Tuning a nanobody against a KTSC domain protein

The target is a KTSC domain-containing protein from the bacterium Paraburkholderia. The binding site combines a helical stretch, the loop that follows it and a neighboring patch of strands and loop. All structures here are models, and every effect on binding comes from a calculation on the interface, not from an experiment.

Target sequence, possibly one domain of the protein: METNHITLDSVESSQIGAIGHDPLTNTLAMQFKAKKDAPVYHYANVDAAMFEALKTAESVGKHFATHIKAFPQKYPCTRIPAPEVEV

Starting nanobody: QVQLVESGGGLVQAGGSLRLSCAASGSISSGGAMGWYRQAPGKERELVAAINFLGITDYADSVKGRFTISRDNAKNTVYLQMNSLKPEDTAVYYCNFLRVRLFGPSDGDKQYWGKGTPVTVSS

Backbone model:
């Protein structure tokens, strides 16, 4: 079950714009820098300790790539498109 | 492009051991993981073990304590030491390289697969 909203906070990274976490669902939310409306990606099975390690890493992008992206069977990814509410 | 060549498979009696090797050639980056998946007849391919360049590992529960993955960074080679083998470990074992882009989302990552090496564990 995807959450409807996870609060995103900006981070200092050349490639990552914002990250967030829902500790009730152990869901990491990540938004990468992009030229246009960037989708949000959810990564499952990310507990609070892993999120804190990511948030405080010297490089958020490198830590994400090595600890989360490299293990997709442990941390499955779901792409969350922008909502279709502006008509 | 990346090529993966497995070796070390074969027939072994239950309780025995095998060591699989996977040599990678081509453009290998430090931003990914290598590992092993297996597929038995009539079953889905499943993760066995994975290791990234930092030595962080992930194992399927069914093999923990019996299998050990390791990596020789100088040779771009990963090994799977399989001990205490059981007939249910019988499968084709596939080497996998997950090329992780250092930047960007996971849907931009690529996987590369070997041709597979059969392992048969007889009772």
């Amino acid at each position: 079950m995807e959450t409807n909203h996870i609060t995103l906070d900006s981070v200092e990274s050349s490639q990552i714009g914002a990250i967030g976490h829902d500790p009730l669902t152990n869901t990491l939310a990540m938004q990468f820098k992009a030229k246009k409306d960037a989708p949000v990606y959810h990564y499952a099975n990310v507990d609070a300790a892993m999120f804190e390690a990511l948030k405080t890493a010297e490089s958020v992008g490198k830590h994400f790539a090595t600890h989360i992206k490299a293990f997709p069977q442990k941390y499955p990814c779901t792409r969350i498109p922008a909502p279709e509410v502006e008509v | 492009q990346v090529q993966l060549v497995e070796s070390g498979g074969g027939l072994v009696q239950a309780g025995g051991s095998l060591r699989l090797s996977c040599a990678a050639s081509g453009s290998i980056s430090s931003g990914g993981a290598m590992g092993w998946y297996r597929q038995a007849p009539g079953k889905e391919r499943e993760l066995v073990a994975a290791i990234n360049f930092l030595g962080i590992t992930d194992y399927a529960d069914s093999v923990k304590g019996r299998f050990t993955i390791s990596r020789d960074n100088a040779k771009n080679t990963v090994y799977l030491q399989m001990n205490s083998l059981k007939p249910e470990d019988t499968a084709v074992y596939y080497c996998n390289f997950l090329r992780v882009r250092l930047f960007g989302p996971s849907d931009g990552d690529k996987q590369y697969w070997g041709k597979g090496t059969p392992v048969t564990v007889s009772s």

Residues are numbered sequentially along each chain, not by an antibody scheme. At the start, the nanobody's CDR2 loop lies against target Thr66, His67 and Phe71, while CDR3 runs past target Lys69 to Phe32, Tyr41 and Tyr43. All mutations are in the nanobody, and each design is built on and compared with the best so far, called the working design.

1. What does A33P/N52R/G104S/P105Q do to the starting nanobody? Predicted affinity falls sharply, and the complex cannot be modelled with confidence. The mutations span all three CDRs, replacing residues that touched target Ala70, Thr66, Phe71, Lys69, Phe32 and Tyr41. Without a reliable structure, none can be singled out.

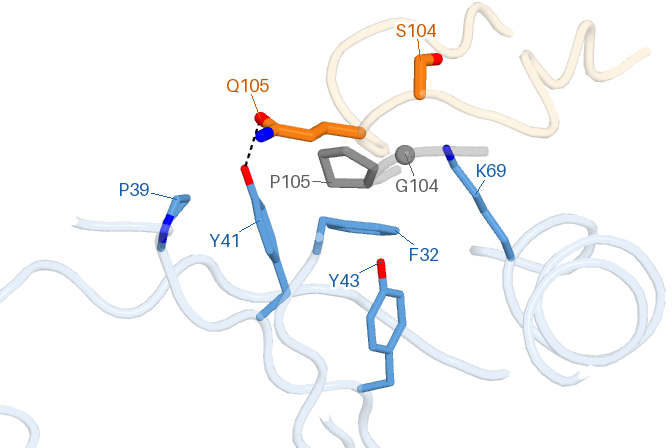
P105Q and G104S near target Phe32, Tyr41 and Lys69, with old side chains in gray, new ones in orange and target residues in blue. Throughout, dashed lines are the polar contacts of just the one model drawn; a bond that most other predictions lack is treated as absent in the text.

2. How does I56T/R101G/G104P fare? Predicted affinity is about the same. In CDR3, Pro104 packs against target Phe32 and Tyr41, and Gly101 keeps the backbone hydrogen bond to target Lys69 while removing a nearby positive charge. However, Thr56 loses target His67, and framework Tyr37 loses target Gln73. Gains and losses may cancel, and the starting design stays.

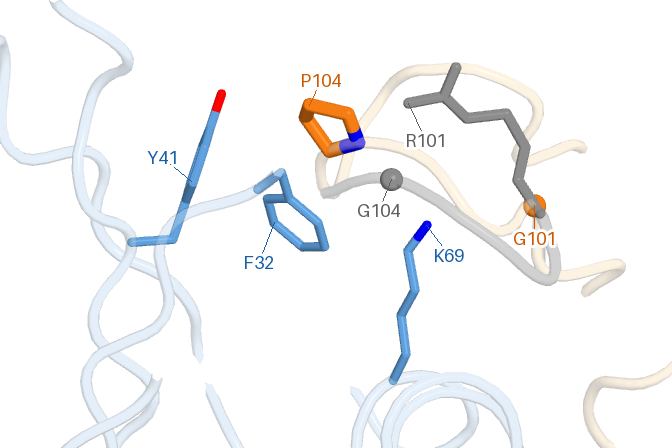
G104P and R101G beside target Phe32, Tyr41 and Lys69.

3. What about N52F/F53N/L102S/G104F? The predicted effect is strongly negative, with no dependable binding pose. Phenylalanine replaces both Asn52, which hydrogen-bonded to the backbone of target Thr66, and Gly104, which sat against target Lys69. Crowding is plausible at either place, though the other mutations may contribute.

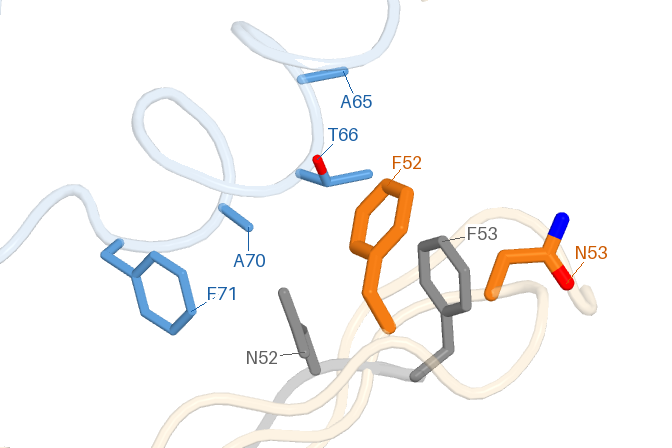
N52F and F53N with target Ala65, Thr66, Ala70 and Phe71.

4. What happens with F103G alone? Predicted affinity rises, and this becomes the working design. The CDR3 phenylalanine packed against target Gln15, whereas glycine only grazes Gln15 and Lys69. Nanobody Ser106 also loses its hydrogen bonds to target Tyr43. The contacts do not explain the gain, though glycine may let the loop settle with less strain.

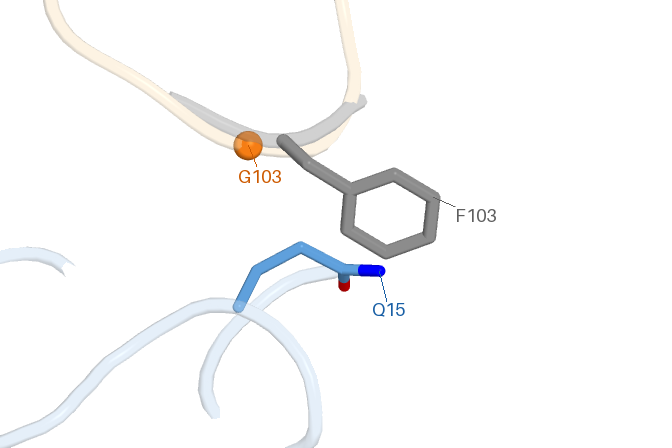
F103G next to target Gln15.

5. Where does G31L/L102K/G104P lead? It scores above the working design and replaces it. Leu31 gives CDR1 a contact with target Lys62, while Lys102 trades the old leucine's contacts with target Gln15 and Lys62 for Gly61. Pro104 packs against target Phe32 and Tyr41 and retains the backbone hydrogen bond to Lys69. A rigid ring suits an aromatic patch, but the credit belongs to the set.

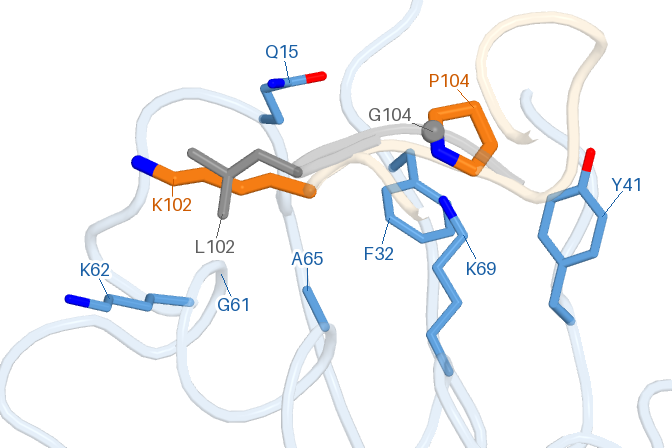
L102K and G104P among target Phe32, Tyr41, Gly61, Lys62 and Lys69.

6. What is the effect of N52A? It is expected to reduce affinity. Alanine still touches target Phe71 from CDR2, but it has no amide to hydrogen-bond with the backbone of target Thr66. Since nothing else is mutated, that bond is the likely source of the difference.

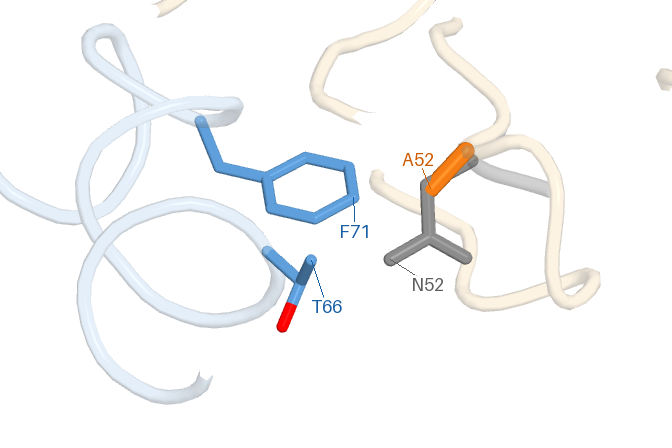
N52A beside target Thr66 and Phe71.

7. And N52R at the same position? Predicted affinity drops steeply, and no trustworthy pose emerges. Arginine can donate hydrogen bonds, but it is long and charged, and probably cannot fit where asparagine nestles between target Thr66 and Phe71. This mutation could have been enough to undo design 1.

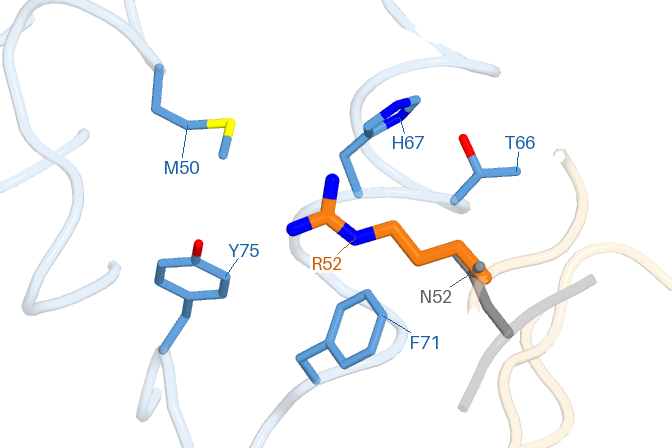
N52R near target Thr66, His67, Phe71 and Tyr75.

8. Does I56N/G103Q change anything? It scores level with the working design and is not kept. Asn56 swaps packing against target His67 for a hydrogen bond to it and still touches Phe71. Gln103 makes the same backbone hydrogen bond to target Lys69 that glycine now makes, so that bond does not require glycine.

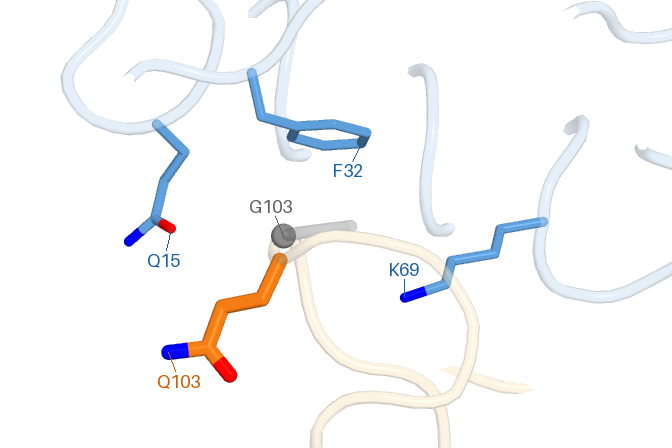
G103Q with target Gln15, Phe32 and Lys69.

9. What does R101S do on its own? The predicted effect is neutral, so the working design stands. Serine keeps the backbone hydrogen bond to target Lys69 and adds another through its hydroxyl. The extra bond brings no clear benefit, perhaps because water competes well for such polar groups.

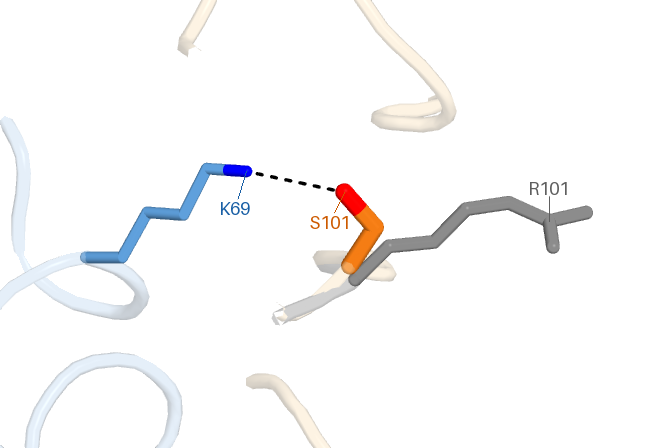
R101S beside target Lys69.

10. How does the CDR2 pair F53R/I56T compare? Predicted affinity hardly moves, and the pair is not carried forward. Neither phenylalanine nor arginine at 53 makes a lasting contact. Thr56 keeps target Phe71 but gives up His67, while nanobody Leu54 picks up target Thr66. Both mutated positions appear tolerant.

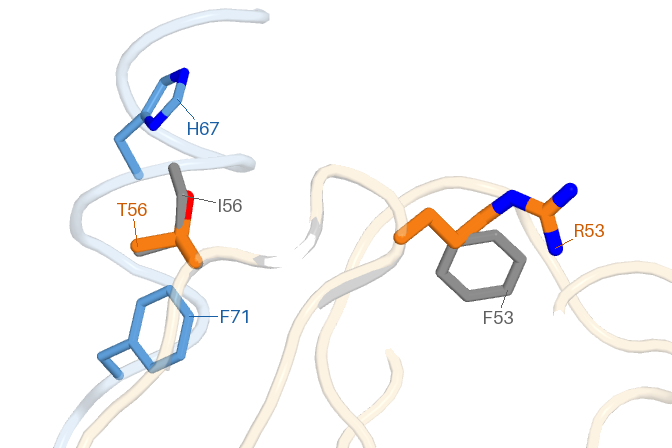
I56T and F53R with target His67 and Phe71.

11. What comes of F53R/I56G/R101S/Q111Y? The set is expected to enhance affinity and becomes the working design. Ser101 again hydrogen-bonds to target Lys69, Gly56 only brushes Phe71, and Tyr111 in CDR3 lightly touches target Pro72 and Gln73. Elsewhere, nanobody Leu31 reaches target Ala65, Leu54 meets Thr66, and Tyr37 hydrogen-bonds to Gln73. R101S and F53R appeared in neutral designs, so Gly56, Tyr111 or the combination may be letting the nanobody seat better.

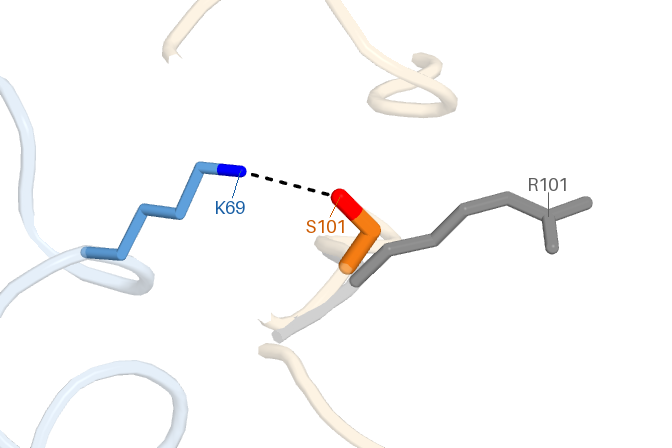
R101S and target Lys69.

12. How does G32I/A33M/N52I/P104L turn out? It scores far below the working design and lacks a credible pose. Larger side chains replace Gly32 and Ala33, which lie close to target Ala70, and Pro104 on the aromatic patch. Ile52 also cannot make asparagine's hydrogen bond to target Thr66. Any of these could disrupt the fit.

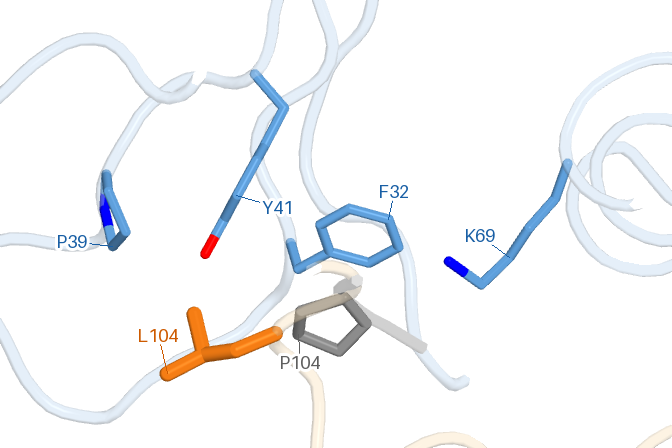
P104L near target Phe32, Pro39, Tyr41 and Lys69.

13. What follows from L54P/S106G? Predicted affinity goes up, and both mutations are carried forward. Leu54 packed against target Thr66, and proline touches His67 as well, possibly while stiffening the CDR2 turn. Position 106 has no stable contact before or after. The visible gain is at 54, but an effect of glycine on CDR3 shape cannot be excluded.

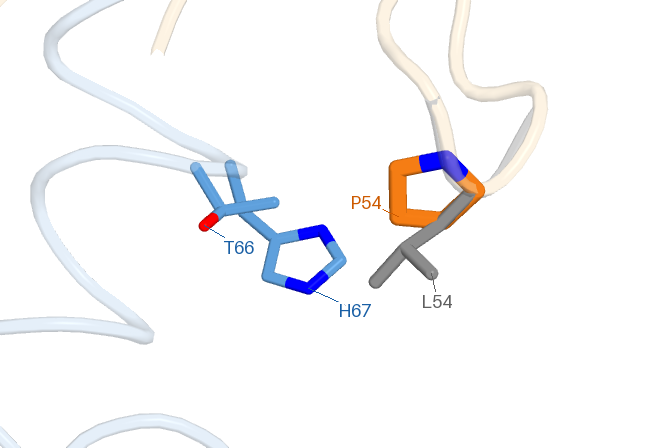
L54P against target Thr66 and His67.

14. Does I51V/L98F/K102R/Y111R shift the balance? Predicted affinity is essentially unchanged, and the working design remains. Phe98, at the base of CDR3, adds target Ala70 to the existing contact with Pro72. Arg102 lies against target Gly61 and Lys62 just as lysine did, and positions 51 and 111 stay at the fringe of the interface.

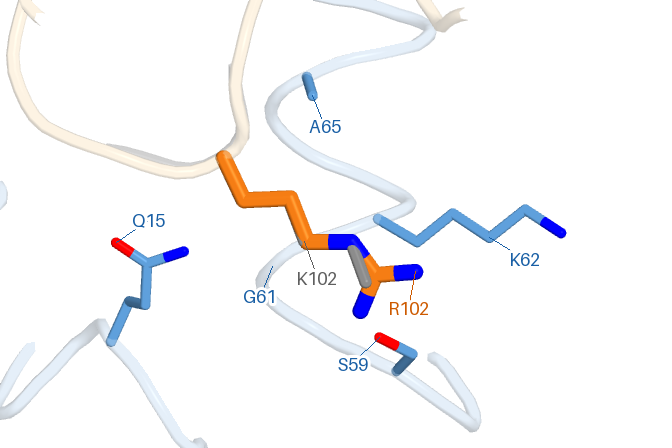
K102R near target Gln15, Gly61, Lys62 and Ala65.

15. What about I51R/L98P/K102R? The predicted effect is large and negative. Arg51 loses a faint contact with target Phe71, Pro98 touches Ala70 instead of Pro72, and nanobody Tyr37 no longer hydrogen-bonds to target Gln73. Arg102 keeps its contacts and was tolerated in design 14, so suspicion falls on the other two. A charge at the usually inward-facing position 51, or proline in a strand, could distort the nanobody.

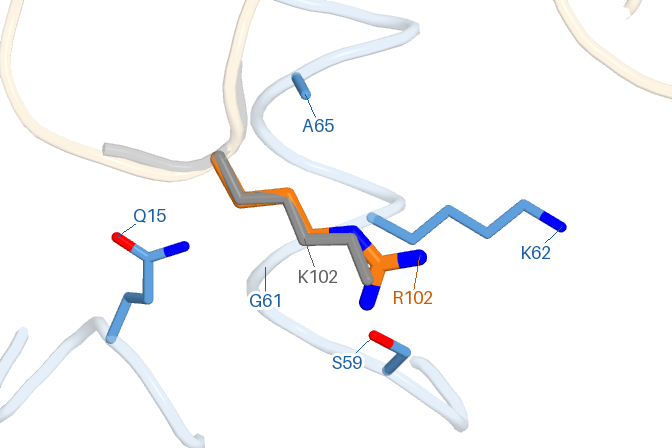
K102R with target Ser59, Gly61, Lys62 and Ala65.

16. How does A50I/G103Y/P104M/D109K perform? It is expected to reduce affinity greatly, and the pose becomes uncertain. Nanobody Asp109 formed a salt bridge with target Lys69, which a lysine would be expected to repel. The design also adds bulk at 50, against target Phe71, and at 103 and 104, whose backbones bond to Lys69. These causes cannot be separated.

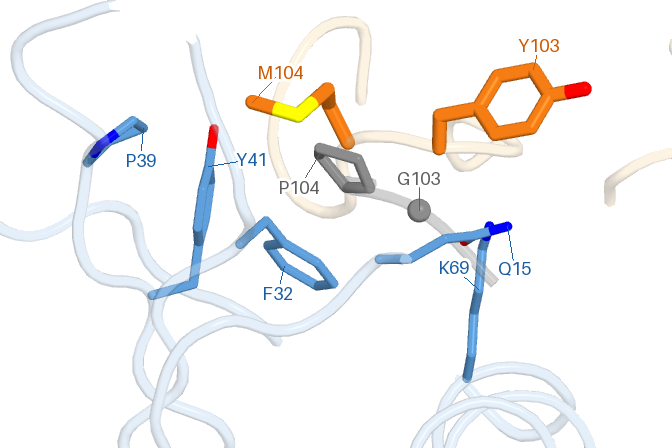
P104M and G103Y near target Gln15, Phe32, Tyr41 and Lys69.

17. What does L31F/P104G do? Predicted affinity falls a long way. Phe31 fails to keep leucine's contact with target Ala65. Gly104 preserves the backbone hydrogen bond to target Lys69 but gives up the packing against Phe32 and Tyr41. Lost packing and a looser CDR3 are plausible reasons, although neither mutation is tested alone.

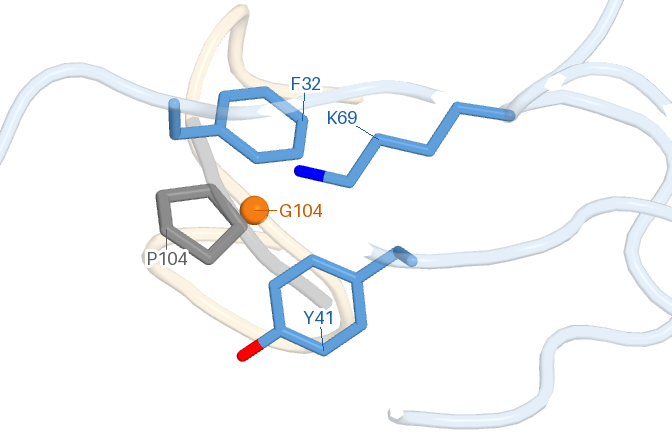
P104G beside target Phe32, Tyr41 and Lys69.

18. Where does T57F/S101R/P105T land? It scores below the working design. Phe57 keeps CDR2's backbone hydrogen bond to target Lys74, Arg101 loses serine's side-chain bond to Lys69, and Thr105 touches target Tyr43 and Cys77 as well as Tyr41. The broader contact does not pay off. Arginine and serine at 101 were equivalent in design 9, so the cost may lie at 57 or in losing proline's rigidity at 105.

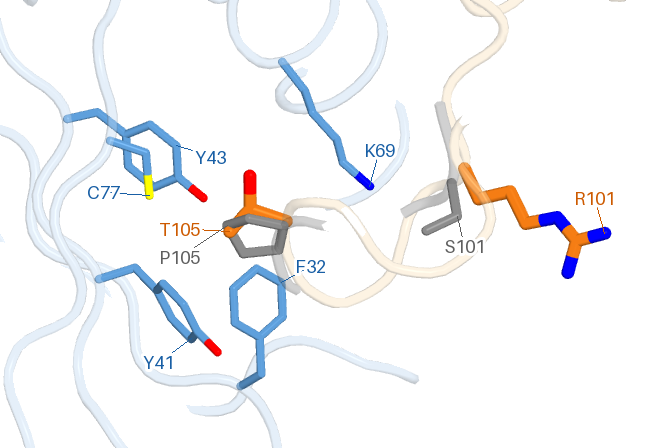
P105T and S101R with target Tyr41, Tyr43, Lys69 and Cys77.

19. What is the result of N52Y/G56A/G103N/P105S? Predicted affinity plunges, and the model finds no convincing pose. Tyr52 puts a large ring where asparagine bonded to target Thr66, and Ser105 removes the proline that rested on target Tyr41. The earlier results at 52 make tyrosine the leading suspect, though it is not isolated.

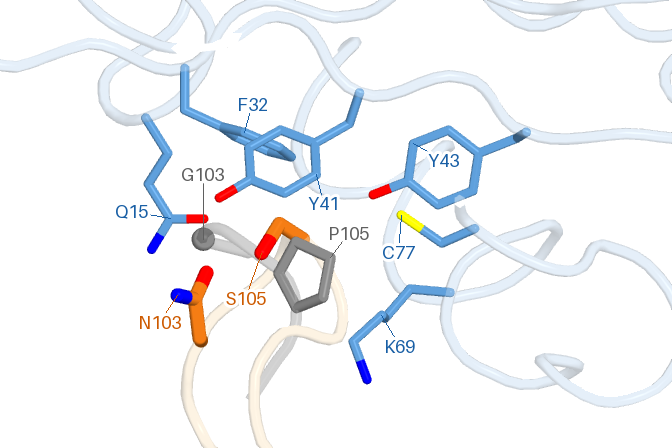
P105S and G103N near target Gln15, Tyr41, Tyr43 and Lys69.

The best overall is design 13, which carries G31L/F53R/L54P/I56G/R101S/L102K/F103G/G104P/S106G/Q111Y. Its predicted affinity is far above that of the starting nanobody, and its interface is modelled with confidence.

Final nanobody: QVQLVESGGGLVQAGGSLRLSCAASGSISSLGAMGWYRQAPGKERELVAAINRPGGTDYADSVKGRFTISRDNAKNTVYLQMNSLKPEDTAVYYCNFLRVSKGPPGDGDKYYWGKGTPVTVSS

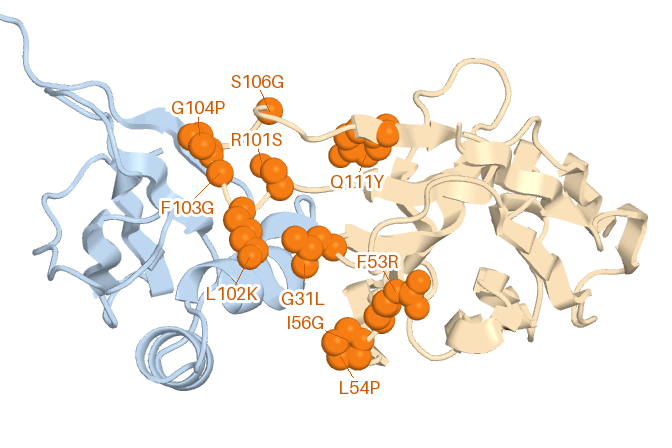
The final complex, with the target in pale blue, the nanobody in pale orange and side chains that differ from the start as orange spheres.

What does this target want from a binder? The predictions most clearly favor asparagine at nanobody position 52, a compact polar side chain that bonds to the backbone of target Thr66 and rests on Phe71. Around it they favor small residues, with Ala33 and Ala50 against Phe71 and Pro54 against Thr66 and His67. Nanobody Leu31 covers target Ala65, Leu98 covers Pro72, Tyr37 bonds to Gln73, and Thr57 and Asp58 engage Lys74.

In CDR3, the predictions favor a backbone that wraps target Lys69 through positions 101, 103 and 104, with Asp109 supplying the opposite charge. Glycine is preferred to phenylalanine at 103, and prolines at 104 and 105 suit the aromatic patch of target Phe32 and Tyr41. Positions 53, 56, 101, 102 and 111 accept some variety.

Above all, the predictions argue against replacing Asn52, especially with anything larger. On the weaker evidence of combined mutations, they also disfavor bulk at 31 to 33 or 50, arginine at 51, proline at 98, lysine at 109 and the loss of either CDR3 proline.